# Designing a nanobody against an HMA domain protein

The target is an HMA domain-containing protein from Mesonia hippocampi, possibly just one domain of it. The site spans a face of beta strands and neighboring loops.

Target sequence: MIVAIFKTDIVQEKEAQEIVDQLKNKLPAYEINFDLEDCDNILRVYGTSDKTNFVVRFMSNMGFQCVPIL

Starting nanobody: QVQLQESGGGSVQAGGSLRLSCVASGSVSSIIVLDWYRQAPGKQRELVAGIILGRWKMYGDFVKGRFTISRDNAKNTVYLQMDSLKPEDTAVYYCAAITLTASGLQYDYWGHGTQVTVSS

The predicted pose of the binder on its target:
């Protein structure tokens, strides 16, 4: 199992939930979680393979910044 | 190698509280994620809470402010404070860790689990 961790520029809870839902549709066996408590806006993606590049491209296509931190 | 040992499980009435502990030993400096998961019979395991890089806390949607994850770095111990317990919180609770090696490989480690039973 592989975890990927990202800092993002998503600040609204509604947008974070929509991204989580869409990522779960694309990666149905993955655990997808978002933390918006601080200014870091952390996205966690955990599953069978490293999806770092997929997530970065997905977030960019949606208009958000997404920087891997591992 | 990382070893994880849970404790603090038990039986409690609805509305009660429990505090779970997980002691990590071995190559603890390589840990990048420490989690609590739970699994009820016949259900998939689910994330309860996690600490990422010793800093960012995450909670499963069902927690709704009832549980708090914390850690004591001096004791290599992670805690789960569970308040306002409901019968649906009945499950085996597992401590889990993800490590990252210098070569960039990740490994998962799991404790044996501790039973939490909440009666109405």

Residues are numbered sequentially along each chain, not by an antibody scheme. Every structure and binding effect described here is a computational prediction, not a measurement. Each variant mutates the best binder so far, called the reference, and is compared with it.

## 1. Aspartate 35 to tyrosine and isoleucine 52 to aspartate

The binder's Asp35, in CDR1, forms a salt bridge with target Arg44, while its Ile52, in CDR2, rests against target Ile5 and Arg44. When you put both mutations into the binder, predicted affinity falls sharply. No reliable pose emerges. Losing either the charge pair or the hydrophobic contact could be responsible.

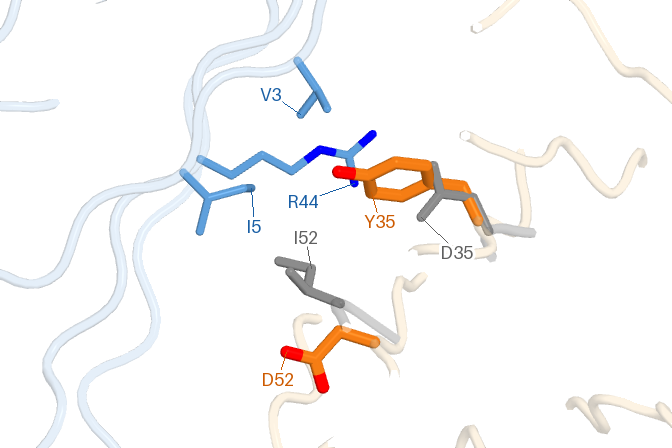
Aspartate 35 to tyrosine and isoleucine 52 to aspartate, overlaid on the earlier pose, with old side chains gray, new ones orange and target Val3, Ile5 and Arg44 blue. The close-ups each come from a single predicted structure, whose polar contacts are dashed; the description keeps to bonds found in a majority of the models.

## 2. Isoleucine 52 to serine

Binder Ile52, which covers target Ile5 and Arg44, now changes alone. Modelled affinity drops steeply, and the pose is uncertain. Small, polar serine probably cannot replace that nonpolar surface.

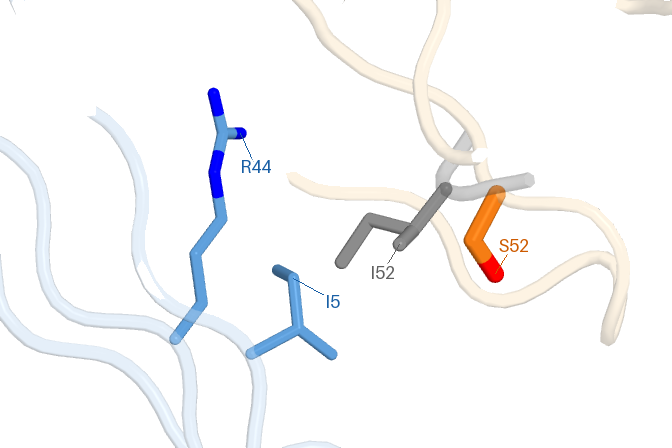
Isoleucine 52 to serine, with target Ile5 and Arg44.

## 3. Aspartate 35 to tyrosine

This mutation replaces only the binder's salt-bridge partner for target Arg44. It seems to diminish predicted affinity greatly, leaving no dependable pose. Tyrosine is neutral and bulky, so lost charge or crowding could be the cause.

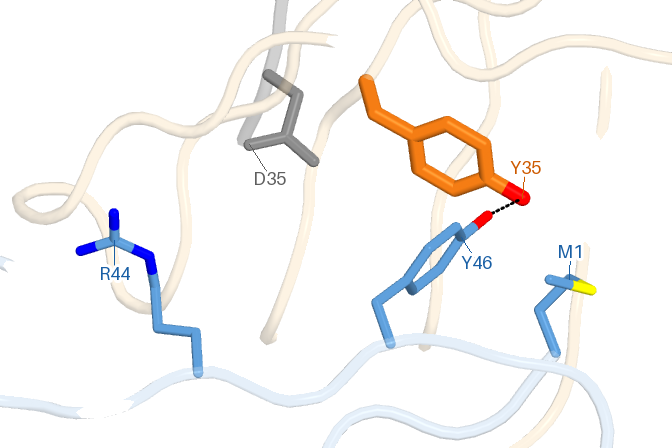
Aspartate 35 to tyrosine, with target Met1, Arg44 and Tyr46.

## 4. Methionine 58 to serine

Binder Met58, in CDR2, lies across target Asn33, Phe34, Asp35, Ile42 and Arg44. Serine appears highly detrimental to predicted binding. The binder has no clear placement, plausibly because serine is too short to fill this patch.

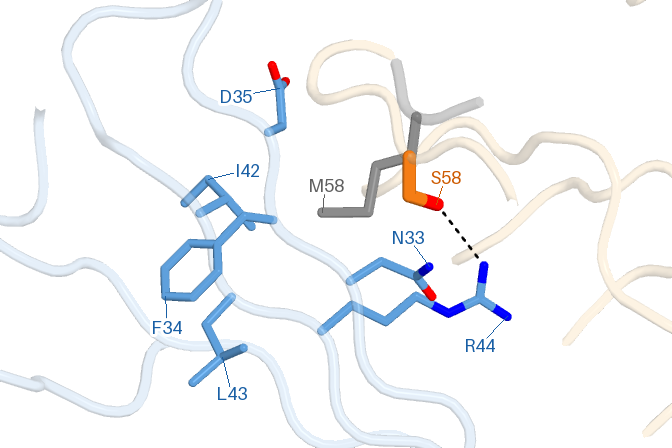
Methionine 58 to serine, with target Asn33, Phe34, Asp35, Ile42 and Arg44.

## 5. Aspartate 35 to histidine

The binder's acid facing target Arg44 becomes an imidazole ring. For this variant, computed association is strongly disfavored relative to the reference, with no trustworthy pose. Histidine, like tyrosine, adds bulk and lacks negative charge, which suggests that Arg44 needs a compact acidic partner.

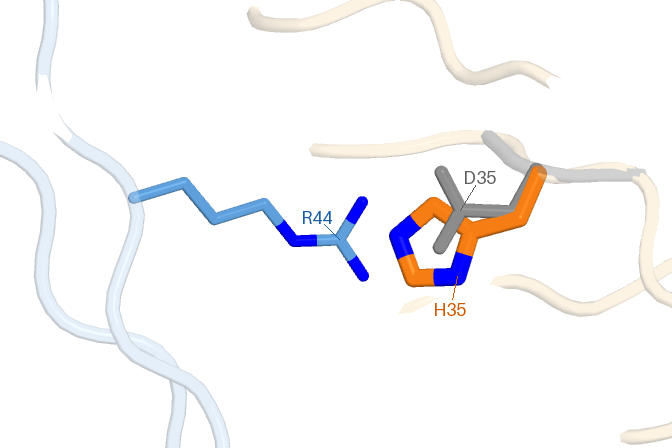
Aspartate 35 to histidine, overlaid on the earlier pose, with target Arg44.

## 6. Methionine 58 to leucine and isoleucine 98 to valine

Binder Met58 covers the patch around target Phe34, and Ile98, in CDR3, touches target Val3 and Tyr46. The variant's predicted affinity comes out far behind the reference, and its pose is unresolved. Both mutations preserve hydrophobicity, so shape may matter, though neither can be singled out.

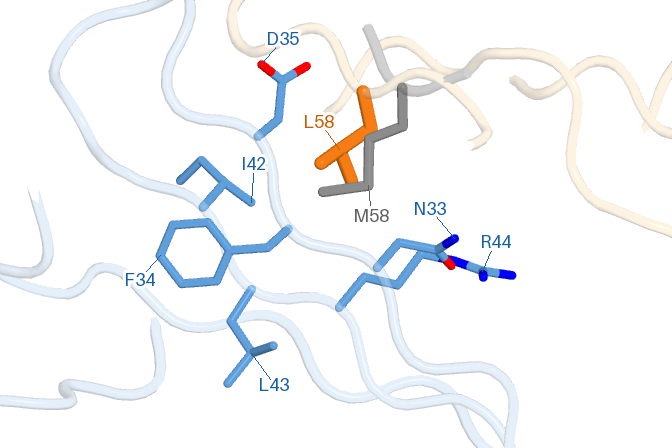
Methionine 58 to leucine, with target Asn33, Phe34, Asp35, Ile42 and Arg44.

## 7. Methionine 58 to isoleucine and aspartate 108 to glutamate

Binder Met58 changes alongside CDR3's Asp108, which touches target Met1 and hydrogen-bonds to its backbone and to Tyr46. When you put these mutations in, predicted affinity rises, and this variant becomes the reference.

Ile58 contacts target Asn33 and Arg44, while Glu108 keeps the Met1 contact and Tyr46 bond but loses the backbone bond. Target Asp35 gains packing from binder Trp56 and a hydrogen bond from the backbone of binder Lys57. Binder Leu47 leaves target Arg44, and Trp56 leaves target Lys7. CDR2 may be seated better, but the credit belongs to the pair.

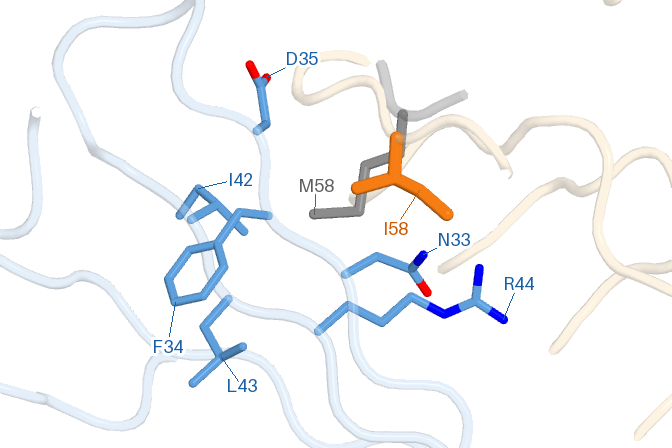
Methionine 58 to isoleucine, with target Asn33, Phe34, Asp35, Ile42 and Arg44.

## 8. Leucine 34 to glutamate

Binder Leu34, in CDR1, makes no lasting contact with the target. With glutamate there, modelled affinity rises, and the mutation is kept. Glu34 has no consistent partner either, so contacts do not explain the gain.

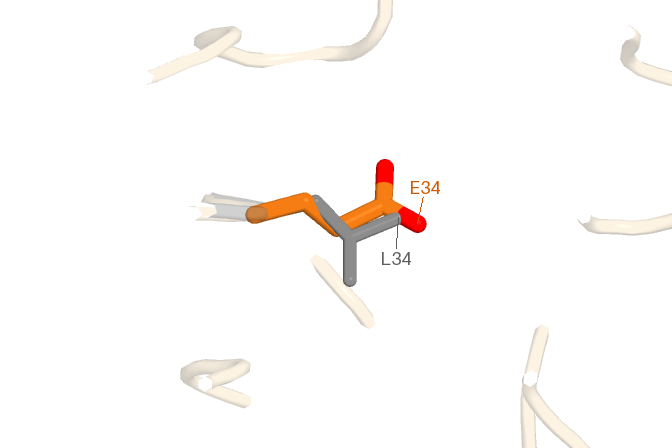
Leucine 34 to glutamate, with no target residue near enough to draw.

## 9. Tryptophan 56 to tyrosine

In the reference, CDR2's Trp56 touches target Asp35, Asp38, Asp40, Ile42 and Ile69, hydrogen-bonding to Asp38 and Asp40. Tyrosine seems to enhance predicted affinity and is carried forward. It gives up Ile69 and the Asp38 bond but keeps the rest, while binder Leu47 returns to target Arg44. The smaller ring may fit this acidic loop better while still donating a hydrogen bond.

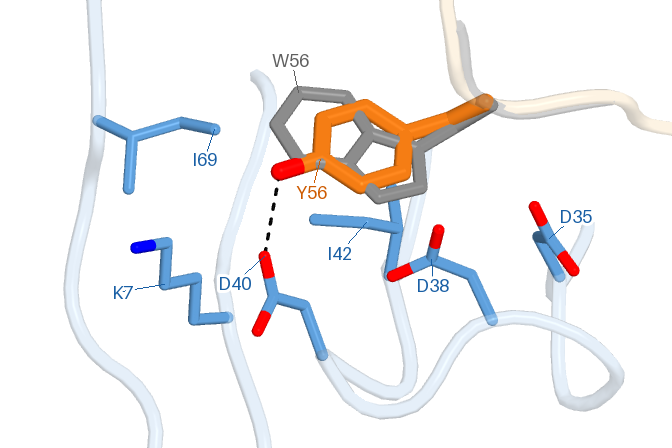
Tryptophan 56 to tyrosine, with target Asp35, Asp38, Asp40, Ile42 and Ile69.

## 10. Lysine 57 to isoleucine

Binder Lys57, in CDR2, bonds to target Asp35 through its backbone. Isoleucine appears detrimental to predicted binding. The bond survives, but binder Ile58 loses a contact it makes in the reference with target Phe34. Removing a positive charge near the target's aspartates may be the cost.

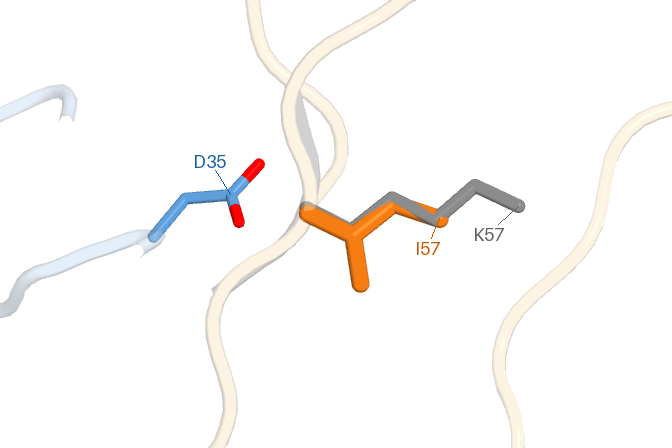
Lysine 57 to isoleucine, with target Asp35.

## 11. Lysine 57 to leucine and isoleucine 98 to leucine

Binder Lys57 supplies that backbone bond, and Ile98 sits against target Val3 and Tyr46. With both mutations, computed association is heavily disfavored relative to the reference. Both positions keep their partners; binder Gln106 gains packing against target Val3, and Leu47 loses target Arg44. Lost charge or altered branching might contribute, but the contacts hardly explain so large a drop.

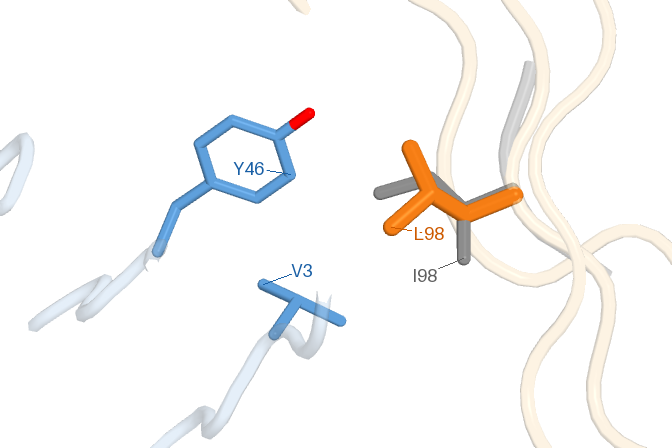
Isoleucine 98 to leucine, with target Val3 and Tyr46.

## 12. Isoleucine 32 to leucine

Binder Ile32, in CDR1, leans on target Leu70. The variant's predicted affinity comes out behind the reference. Leu32 also reaches target Val3, while binder Leu47 loses target Arg44. The extra contact does not pay off, perhaps because isoleucine's branching better supports the loop.

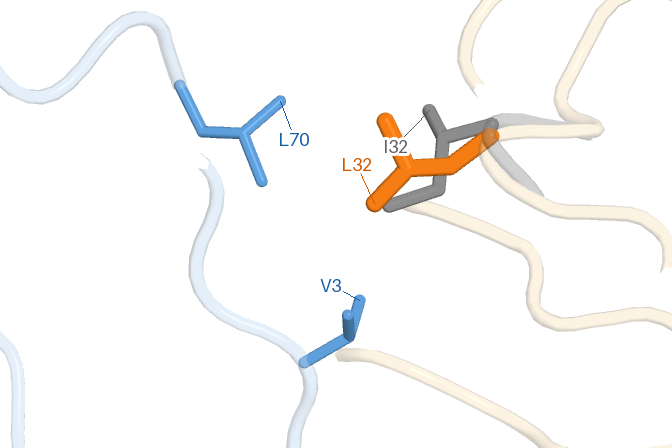
Isoleucine 32 to leucine, with target Val3 and Leu70.

## 13. Leucine 53 to tryptophan

Binder Leu53, in CDR2, also meets target Leu70. When you put tryptophan here, predicted affinity holds, and the reference stays. Trp53 adds target Ile69, but binder Asp35 approaches the like-charged target Glu31. Binder Tyr37 and Leu47 lose their hydrogen bond and packing, respectively, with target Arg44, and Glu108 leaves target Met1. Gains and losses plausibly cancel.

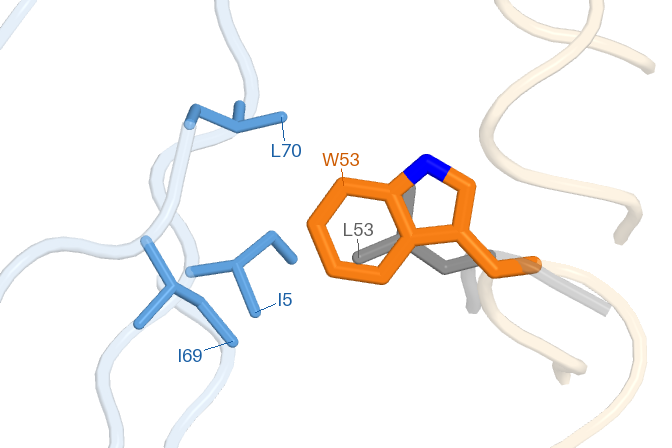
Leucine 53 to tryptophan, with target Ile5, Ile69 and Leu70.

## 14. Valine 33 to isoleucine

In the reference, CDR1's Val33 touches target Val3. With this mutation, modelled affinity falls. Ile33 keeps Val3, but binder Leu47 loses target Arg44, and Ile58 loses target Phe34 and Asp35. The added bulk may nudge the binder out of position.

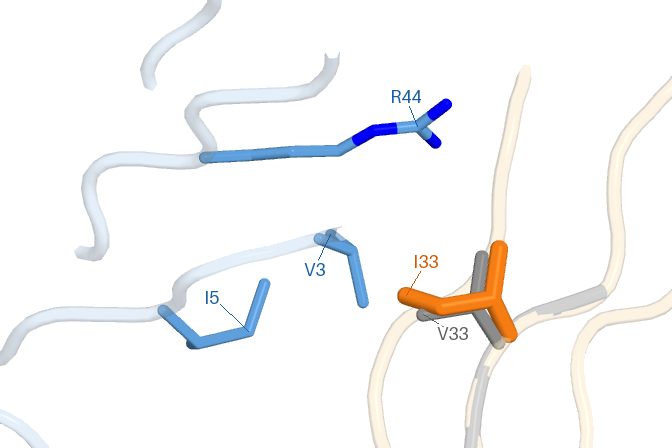
Valine 33 to isoleucine, with target Val3, Ile5 and Arg44.

## 15. Leucine 53 to valine

Binder Leu53, beside target Leu70, is shortened. Valine seems to diminish predicted affinity. It still touches Leu70, while binder Leu47 loses target Arg44. Since tryptophan is tolerated, this position probably needs at least leucine's reach.

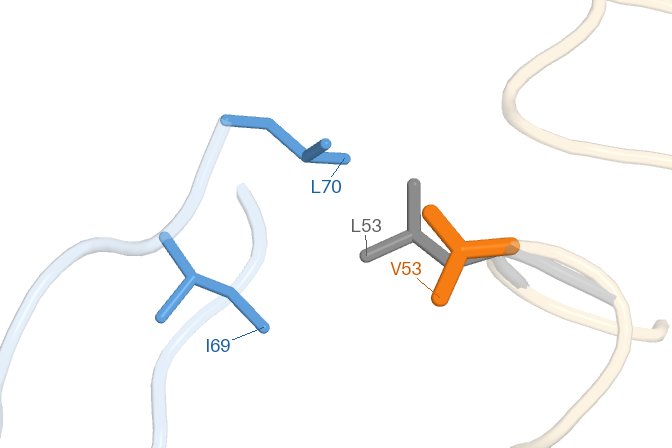
Leucine 53 to valine, with target Ile69 and Leu70.

## 16. Isoleucine 32 to methionine and tyrosine 56 to histidine

Binder Ile32 contacts target Leu70, while Tyr56 lies against the acidic loop and Ile42 of the target, bonding to Asp40. The pair appears strongly detrimental to predicted binding.

Met32 keeps Leu70. His56 still touches Asp40 and Ile42, but bonds to Asp38 instead and leaves target Asp35. Binder Arg55 loses its salt bridge to target Asp40, and Glu108 leaves target Met1. A looser hold on the acidic loop is a plausible cause, though neither mutation is tested alone.

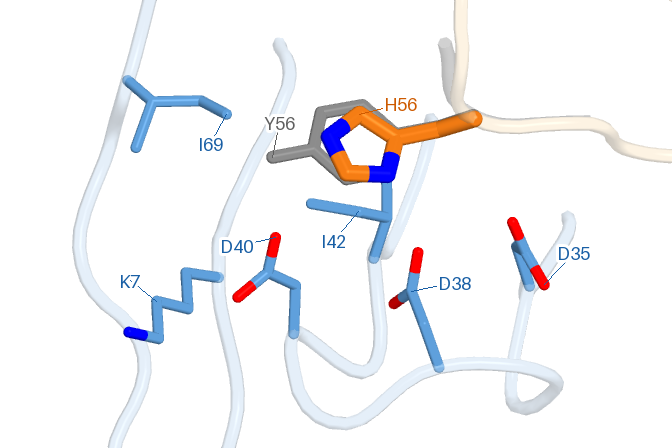
Tyrosine 56 to histidine, with target Asp35, Asp38, Asp40 and Ile42.

## The final design

Variant 9 is the best overall, carrying leucine 34 to glutamate, tryptophan 56 to tyrosine, methionine 58 to isoleucine and aspartate 108 to glutamate. It is predicted to bind far better than the starting nanobody, with a confidently modelled interface.

Final sequence: QVQLQESGGGSVQAGGSLRLSCVASGSVSSIIVEDWYRQAPGKQRELVAGIILGRYKIYGDFVKGRFTISRDNAKNTVYLQMDSLKPEDTAVYYCAAITLTASGLQYEYWGHGTQVTVSS

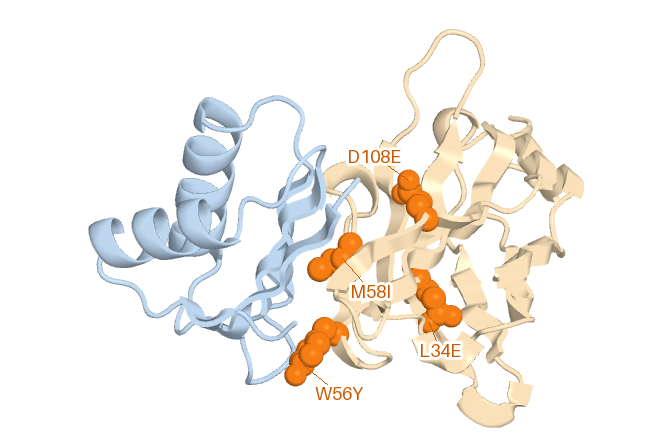
The final complex, with the target pale blue, the binder pale orange and side chains that differ from the start as orange spheres.

## What this target wants

Around target Arg44, the predictions favor a binder with acidic Asp35 and hydrophobic Ile52 and Ile58, accompanied by framework Tyr37 and Leu47. At the target's acidic loop, they favor aromatic, hydrogen-bonding Tyr56 and positive Lys57, with Arg55 bridging to target Asp38 and Asp40.

Target Val3 and Leu70 suit closely fitted nonpolar side chains: binder Ile32, Val33, Ile98 and leucine or tryptophan at 53. Binder Gln106 bonds to the backbone of target Val3, and Glu108 to target Tyr46. Binder Glu34 is favored without an evident partner.

The predictions argue against rings at binder position 35, serine at 52 or 58, isoleucine at 57 and valine at 53. Even conservative swaps at 32 and 33 lower predicted affinity, so similar chemistry does not guarantee a similar fit.